# Edits to a minibinder against a Piscirickettsiaceae toluene tolerance protein

The binder covers a surface of the toluene tolerance protein from Piscirickettsiaceae where helices, strands and loops meet, forming a hydrophobic patch bordered by polar and charged residues. All structures and binding changes described here are computed, and none is confirmed by measurement.

Target sequence, possibly one domain of the protein: MNKWVTGLTTALFGWTLCLSQAMASTQADEAGAMVQSVSEKVVAELNQNRTRYEGNPQAVKAFAEEYVLPYVDTFRMARYVMGRYWKLASETQQEAFAEAFKTMLLRSYSKSLLKLEIDSVKVTRITEERPGRASIQSEVLQADGNASRVDYRAYYSDTKQRWLLYDMTVEGVSLLLNYRKTYGSEFASKGVARVINELESKNQEALAEQSEAAA

Starting minibinder, 92 residues: HDDDDEDEKEFKKLLQEFYRILQSGNYDKKKMEKIYEKMYNVYEKHRKKRRHGGNGDSVPELERLYKRFMFLFFIFFLFPPEFKKFFSKSSQ

The two are predicted to dock like this:
Amino acid sequence: MNKWVTGLTTALFGWTLCLSQAMASTQADEAGAMVQSVSEKVVAELNQNRTRYEGNPQAVKAFAEEYVLPYVDTFRMARYVMGRYWKLASETQQEAFAEAFKTMLLRSYSKSLLKLEIDSVKVTRITEERPGRASIQSEVLQADGNASRVDYRAYYSDTKQRWLLYDMTVEGVSLLLNYRKTYGSEFASKGVARVINELESKNQEALAEQSEAAA
Amino acid sequence: HDDDDEDEKEFKKLLQEFYRILQSGNYDKKKMEKIYEKMYNVYEKHRKKRRHGGNGDSVPELERLYKRFMFLFFIFFLFPPEFKKFFSKSSQ
């Protein structure tokens, strides 16, 4: 009696643990699949239609807004970047910074992607940090054979019913942490309003420069 | 080849210092600019030697490290006003 009950209980407990790990890994696998799919879409579009995007910032913005931003939580990133200054800012300032920060990310990321001539992206490891939180490691191969490490952090959004990215780590350096350090220093020395105005001005200057280059 | 090893060692040392500053959270703009300038100078010195003397199929380690660093740099540092100069070489 004890052998059968002990054996059955151990097998059921072990099987239950394996299912829990498999289900958790499957949920994090969805985040990895999303990163792989979005990355493939970006690379294919840029490589097949590069002339459409060179000198055309509106086309790049439209592509990113449709195919990339639905998977990135830029508002969460902006809130984290403001850090302790978030609660000191008015709701209008919070929204203004979040929009200016998103615009800056779109502008820089798009410009970098075009310049870097990426050949392919491969998700190499998926780690579930806890339920609803994952780290996705990837390798970015450039046309000249250079390979760089890019990792993502993602969470599952109950509101949007999908995984969203909120940080990127390039060669071991966190994007989110570095912006928080950079803007934290700027907020401390210049105040929230001035930093927002400067960021908005830089975004406007960059857009004007891209439009004139296209002309 | 021994010159390539010396340049590679210097570049790795500068790169490690740059990353240490980034990871420390003690953002010293002037120090990071100086380190970047030194890394660029080491890379350019190495690149000029390669154009005059080398035709191998392999990518030298220093060139690989520089390209990986530039990948990071383009993604992270295009935007803070204090770092925009690195892309424009002080003309903007």

Initially, binder helix 3 lays F71, L72, F74, I75 and F76 across a patch that includes target L116, V140, V150, V170, V173 and L175. Binder K67 and R68 form salt bridges with target D144 and E171, respectively. Binder helix 1 reaches target V173, and the loop after helix 3 lies near target S108. Each variant is built on, and compared with, the running best.

## 1. E82K

The model says E82K leaves the interface about as strong as before. In its binder loop, glutamate has no lasting target contact, and lysine only grazes target E186. New polar contacts elsewhere, including a salt bridge from binder K84 to target E209, bring no net predicted gain. The starting design remains the running best.

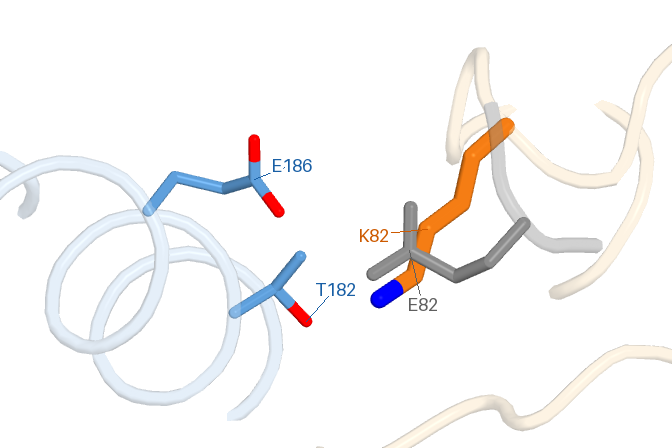
E82K is shown with target T182 and E186, with the old side chain in gray, the new one in orange and target residues in blue. The close-ups each come from a single predicted structure, whose polar contacts are dashed; some don't hold up in repeat predictions, and the text doesn't count them.

## 2. F77Y

Checked in silico, F77Y looks like a downgrade. This helix 3 phenylalanine has no persistent target contact, yet adding a hydroxyl leaves the variant without a reliable placement on the target. The contacts do not explain the loss, and the edit is dropped.

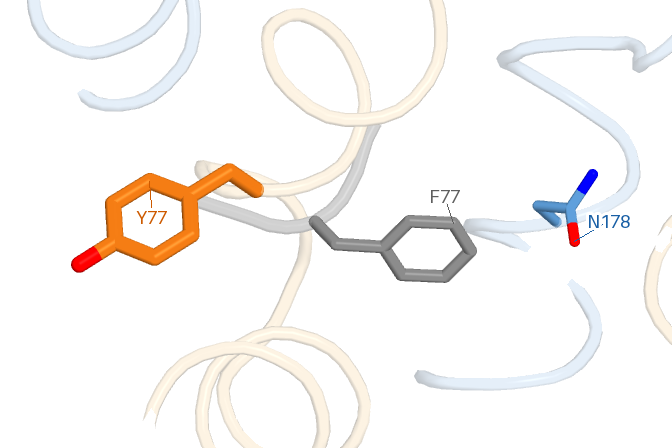
F77Y is shown with target N178.

## 3. R68Y

With R68Y in place, the binder is predicted to fall far short of the running best. The helix 3 arginine rests against target E171 and forms a salt bridge with it, whereas the tyrosine variant cannot be positioned with confidence. Tyrosine is uncharged, so losing that ion pair is a plausible cause. R68 stays.

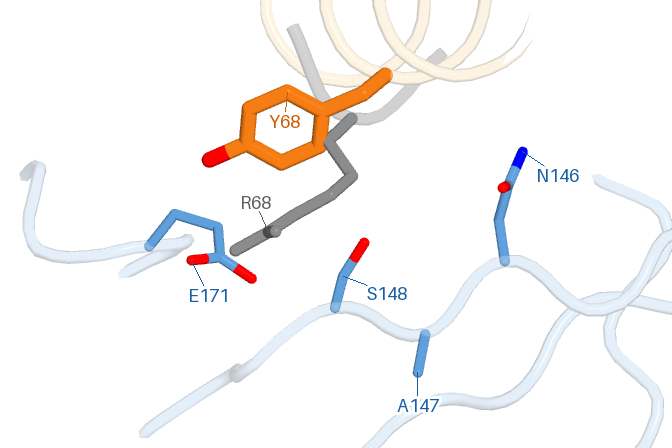
R68Y is shown with target N146, A147, S148 and E171.

## 4. F79S

Upon F79S, the modelled complex forms more readily. In the loop after helix 3, phenylalanine lies against target M104 and S108. Serine instead contacts target Y109 and hydrogen-bonds to target S112, while binder K67 gains a backbone hydrogen bond with target N146. A small hydroxyl side chain probably suits this serine-bearing helix face better than a bulky ring. This variant becomes the running best.

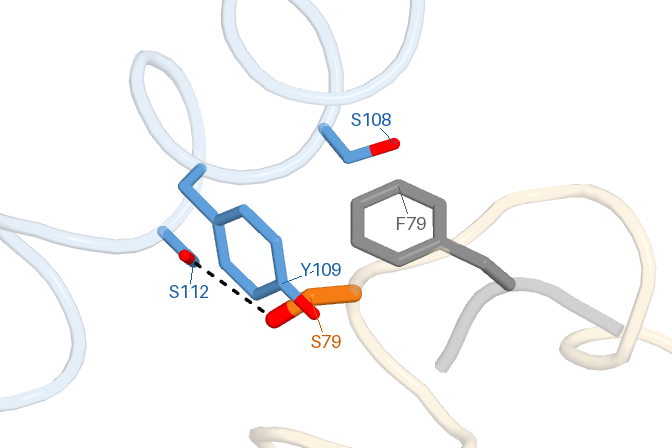
F79S is shown with target S108, Y109 and S112, with the old binder laid onto the new pose.

## 5. F71W, F76L and P80E

Predicted binding strength for the F71W, F76L and P80E variant is far lower than for the running best. Before the edits, both helix 3 rings are extensively engaged: F71 with target L116, V140, Q142, S148, V150 and V170, and F76 with target V170, V173, S174, L175 and N178. Loop residue P80 only brushes the target.

The variant has no dependable binding arrangement. Enlarging one ring and replacing the other may spoil a close fit, but the edits cannot be judged separately. All are dropped.

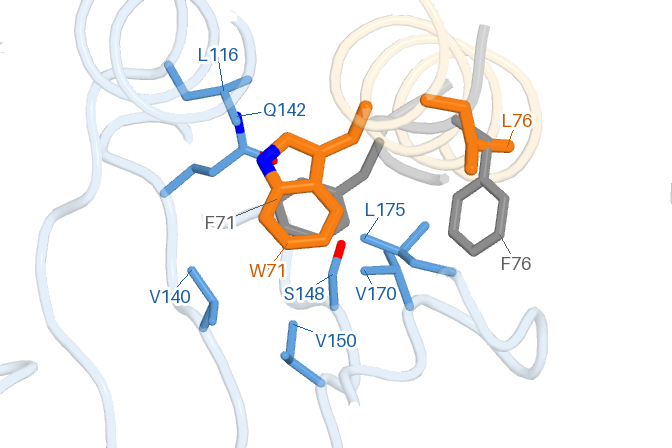
F71W and F76L are shown with target L116, V140, Q142, S148, V150, V170 and L175.

## 6. S24Q

The model says S24Q weakens the interface. Serine and glutamine at this helix 1 position both make only glancing contact with target K181. Elsewhere, binder K67 loses its backbone hydrogen bond with target N146, L72 shifts from target V173 toward E171, and I75 gains target Y109. Any cost therefore appears indirect. S24 stays.

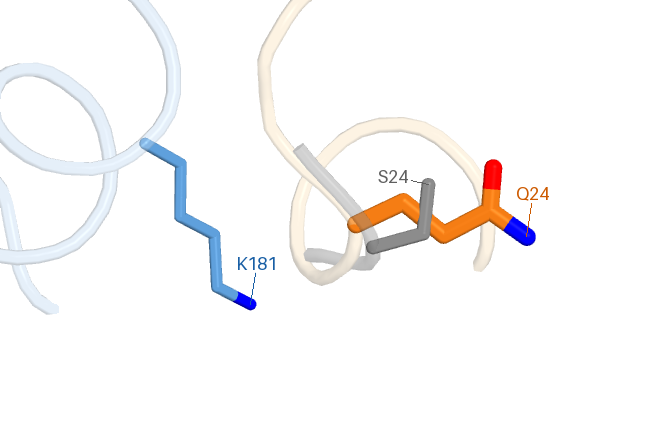
S24Q is shown with target K181, with the old binder laid onto the new pose.

## 7. S79Y

In silico, S79Y looks like a step down. Tyrosine gives up the loop serine's contact with target Y109 and its hydrogen bond to S112, lying against target K111 and K115 instead. Both phenylalanine and tyrosine now compare poorly with serine, suggesting that small size matters here and that a hydroxyl alone is insufficient. S79 stays.

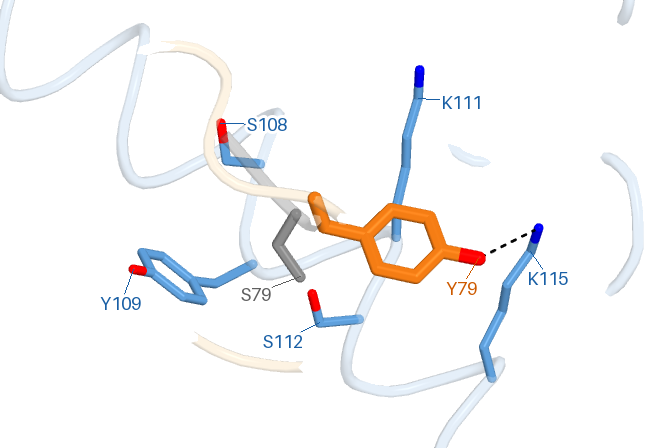
S79Y is shown with target S108, Y109, K111, S112 and K115.

## 8. Y19K

With Y19K in place, the binder is predicted to outbind the running best. In that design, the helix 1 tyrosine only skims target E171. Lysine hydrogen-bonds to the E171 backbone and lies along both E171 and target V173. Binder Q23 also gains a hydrogen bond to the target S174 backbone and contact with L177.

A flexible, positive side chain plausibly suits a loop that presents a glutamate beside a valine. Y19K is carried forward with F79S.

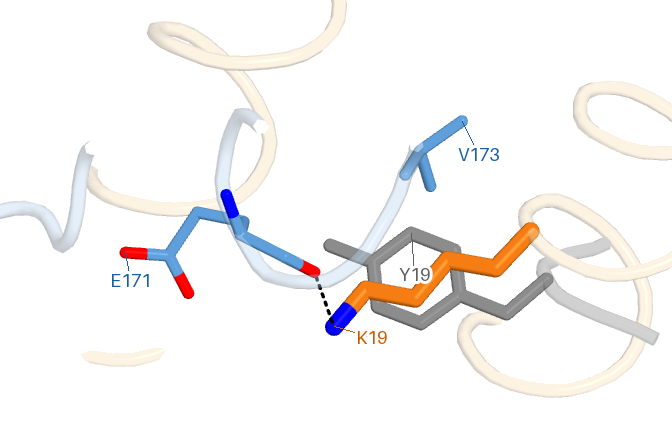
Y19K is shown with target E171 and V173.

## 9. L72Q

Upon L72Q, the modelled complex forms about as readily. The helix 3 leucine contacts target V170, E171 and V173. Glutamine keeps V170 and E171 and adds a hydrogen bond to the V170 backbone, while binder Q23 loses its links to target S174 and L177. The polar gain may offset lost hydrophobic contact. The running best is unchanged.

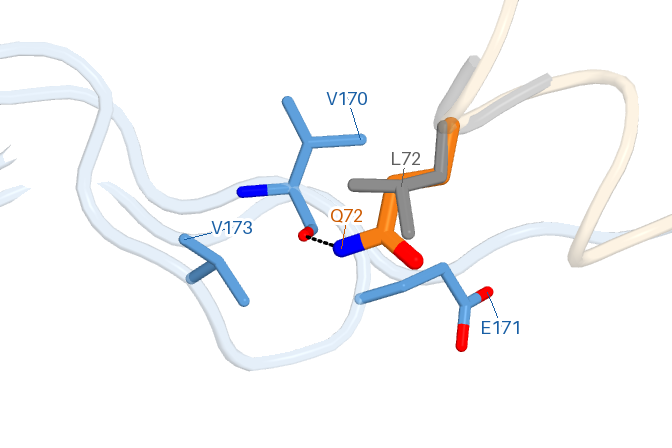
L72Q is shown with target V170, E171 and V173.

## 10. K19Y, Q23M and S79N

Computed binding strength for the K19Y, Q23M and S79N variant is far lower than for the running best. In helix 1, tyrosine reproduces lysine's contacts with target E171 and V173, but without the charge. Methionine keeps target V173, loses the glutamine's links to S174 and L177, and gains a backbone hydrogen bond with K181. In the loop, asparagine loses serine's links to target Y109 and S112 and merely brushes R107 and S108.

These edits undo both earlier gains, although their individual shares of the decline are unknown. None is kept.

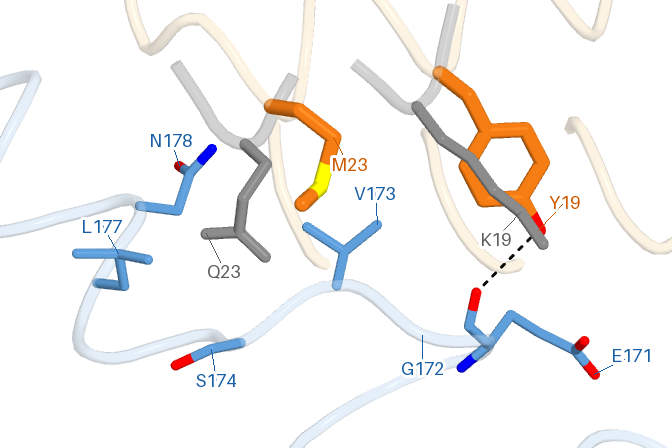
Q23M and K19Y are shown with target E171, G172, V173, S174, L177 and N178.

## 11. F76W, P80L and K84P

The model says that F76W, P80L and K84P together greatly weaken the interface. In helix 3, the broad contact of F76 with target V170, V173, S174, L175 and N178 shrinks to a light touch between tryptophan and N178. In the loop, leucine loses proline's marginal contacts, and position 84 stays unengaged. A poor fit of the larger ring is a reasonable suspect, but the loop edits could contribute. All are dropped.

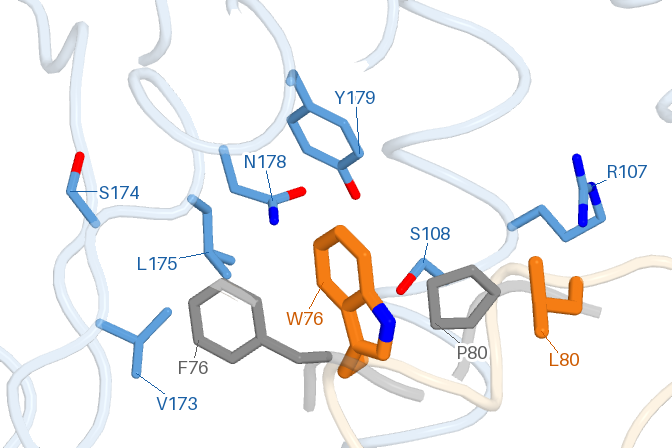
F76W and P80L are shown with target R107, S108, V173, S174, L175, N178 and Y179.

## 12. N26Q

Checked in silico, N26Q looks neutral. Neither amide engages the target from this loop after helix 1. Binder K67 loses its salt bridge with target D144, and F76 loses target V170 and S174, without a clear predicted cost, suggesting that these contacts are dispensable. The running best is unchanged.

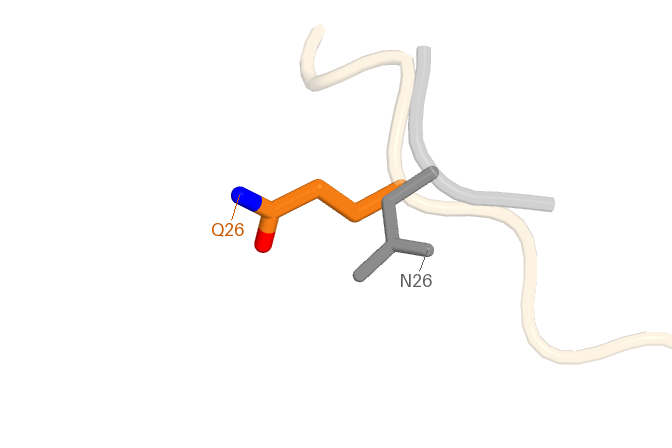
N26Q is shown with no target residue close enough to be drawn.

## 13. Q23T, L78G and P80D

With Q23T, L78G and P80D in place, the binder is predicted to outbind the running best. In helix 1, threonine keeps the glutamine's contact with target L177 but loses V173 and the S174 backbone hydrogen bond. In the loop, position 78 has no lasting contact before or after, and aspartate loses proline's faint ones. Binder F76 and S79 also shed some contacts.

The contacts do not explain the gain. Glycine and the removal of proline may let the loop settle more easily, but no edit can be credited alone. All three are carried forward.

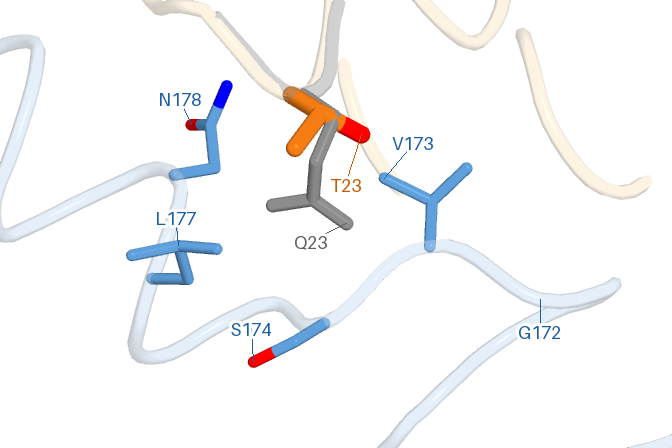
Q23T is shown with target G172, V173, S174, L177 and N178.

## 14. S91K

Upon S91K, the modelled complex forms about as readily. Neither residue makes sustained target contact from the binder's C-terminal tail, so the added charge probably has no partner. The running best is unchanged.

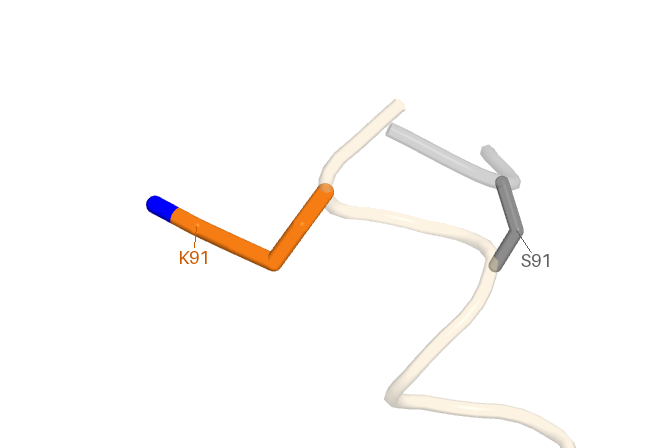
S91K is shown with the old binder laid onto the new pose and no target residue close enough to be drawn.

## 15. K19R

Predicted binding strength for the K19R variant is about level with the running best. Arginine preserves the helix 1 lysine's hydrogen bond to the target E171 backbone and its contact with V173, and adds a salt bridge with E171. Either long, positive side chain seems to serve, and the explicit ion pair adds no clear advantage. K19 stays.

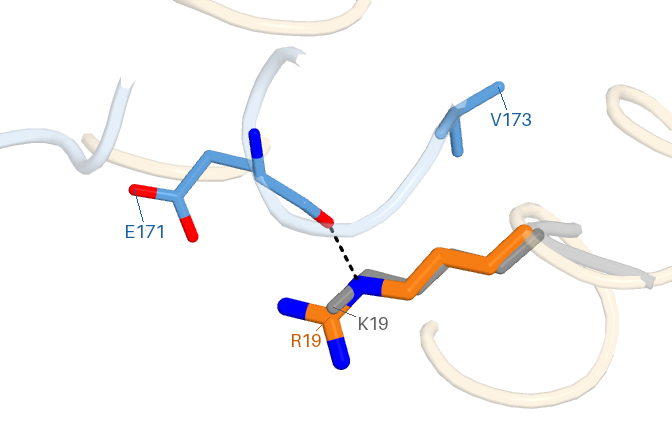
K19R is shown with target E171 and V173.

## 16. R68H

The model says R68H greatly weakens the interface. Histidine still contacts target E171 from helix 3 and gains a hydrogen bond to the target A147 backbone, but the salt bridge disappears. Binder K19 also loses some contact with E171, and F74 loses target L116. Like tyrosine, the shorter and mostly neutral histidine is a poor substitute, suggesting that this position needs arginine's charge and reach. R68 stays.

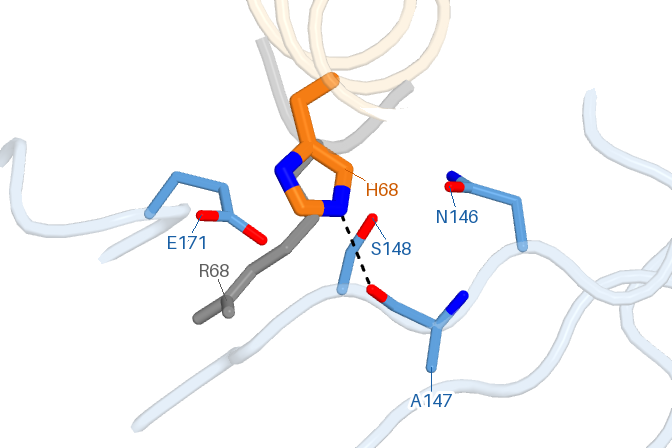
R68H is shown with target N146, A147, S148 and E171.

## 17. L72Q

Checked in silico on the current running best, L72Q again looks neutral. Glutamine trades leucine's contact with target V173 for a hydrogen bond to the V170 backbone, while still touching V170 and E171. The repeat suggests that this helix 3 position tolerates either chemistry. L72 stays.

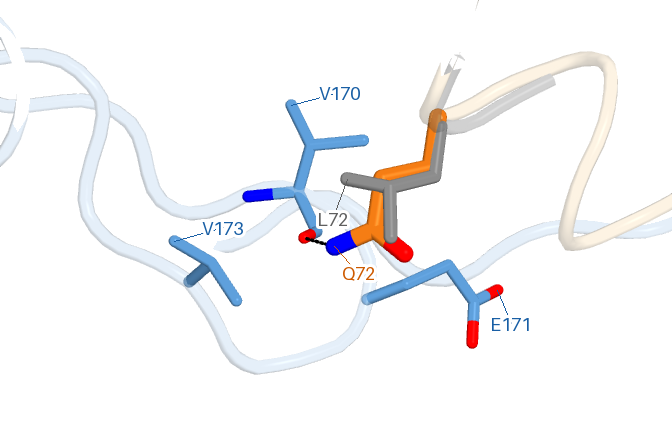
L72Q is shown with target V170, E171 and V173.

## 18. L22M

With L22M in place, the binder is predicted to roughly match the running best. Both helix 1 residues contact target V173 and make a backbone hydrogen bond with N178, as might be expected of similarly sized hydrophobic side chains. Binder F76 regains target V170, while K19 loses some contact with target E171 and Y27 loses its hydrogen bond to N178. L22 stays.

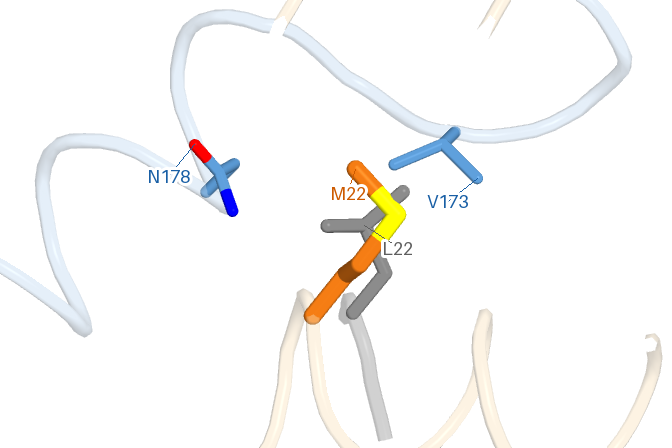
L22M is shown with target V173 and N178.

## The final design

The best design overall is variant 13, carrying Y19K, Q23T, L78G, F79S and P80D. It is predicted to bind far better than the starting design, and its interface is modelled with confidence.

Final sequence: HDDDDEDEKEFKKLLQEFKRILTSGNYDKKKMEKIYEKMYNVYEKHRKKRRHGGNGDSVPELERLYKRFMFLFFIFFGSDPEFKKFFSKSSQ

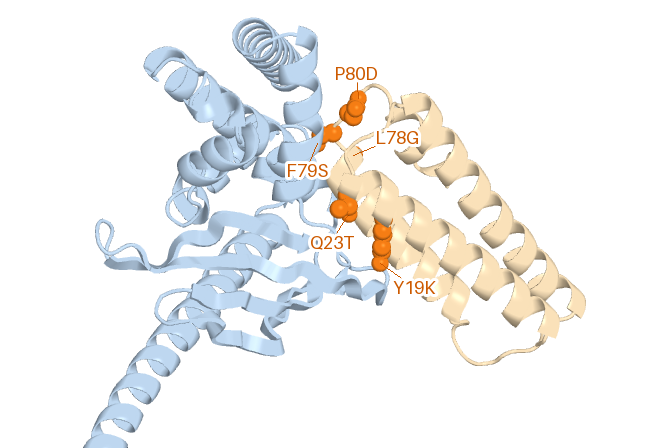
The whole final complex is shown with the target in pale blue, the binder in pale orange and side chains that differ from the start as orange spheres.

## What this target wants from a binder

The predictions favor a hydrophobic face on binder helix 3. F71 spans target L116, V140, V150 and V170, F74 covers L116, I75 meets V170, and F76 reaches V173 and L175. Position 72 accepts leucine or glutamine.

Beside target E171, they favor positive charge: arginine at binder position 68, and lysine or arginine at 19. Binder position 22 takes leucine or methionine against target V173, while T23 meets L177 and Y27 engages N178 and T182. At binder position 79 they favor a small serine, which in the final design hydrogen-bonds to the target S108 backbone. T23, G78 and D80 are supported only as a set.

The predictions argue against replacing binder R68 with tyrosine or histidine, placing an aromatic ring at 79, or making F77Y or S24Q. They also caution against resizing F71 or F76, although those edits appear only in combinations. Isolated edits at binder positions 26, 82 and 91, which have little or no target contact, offer no predicted benefit.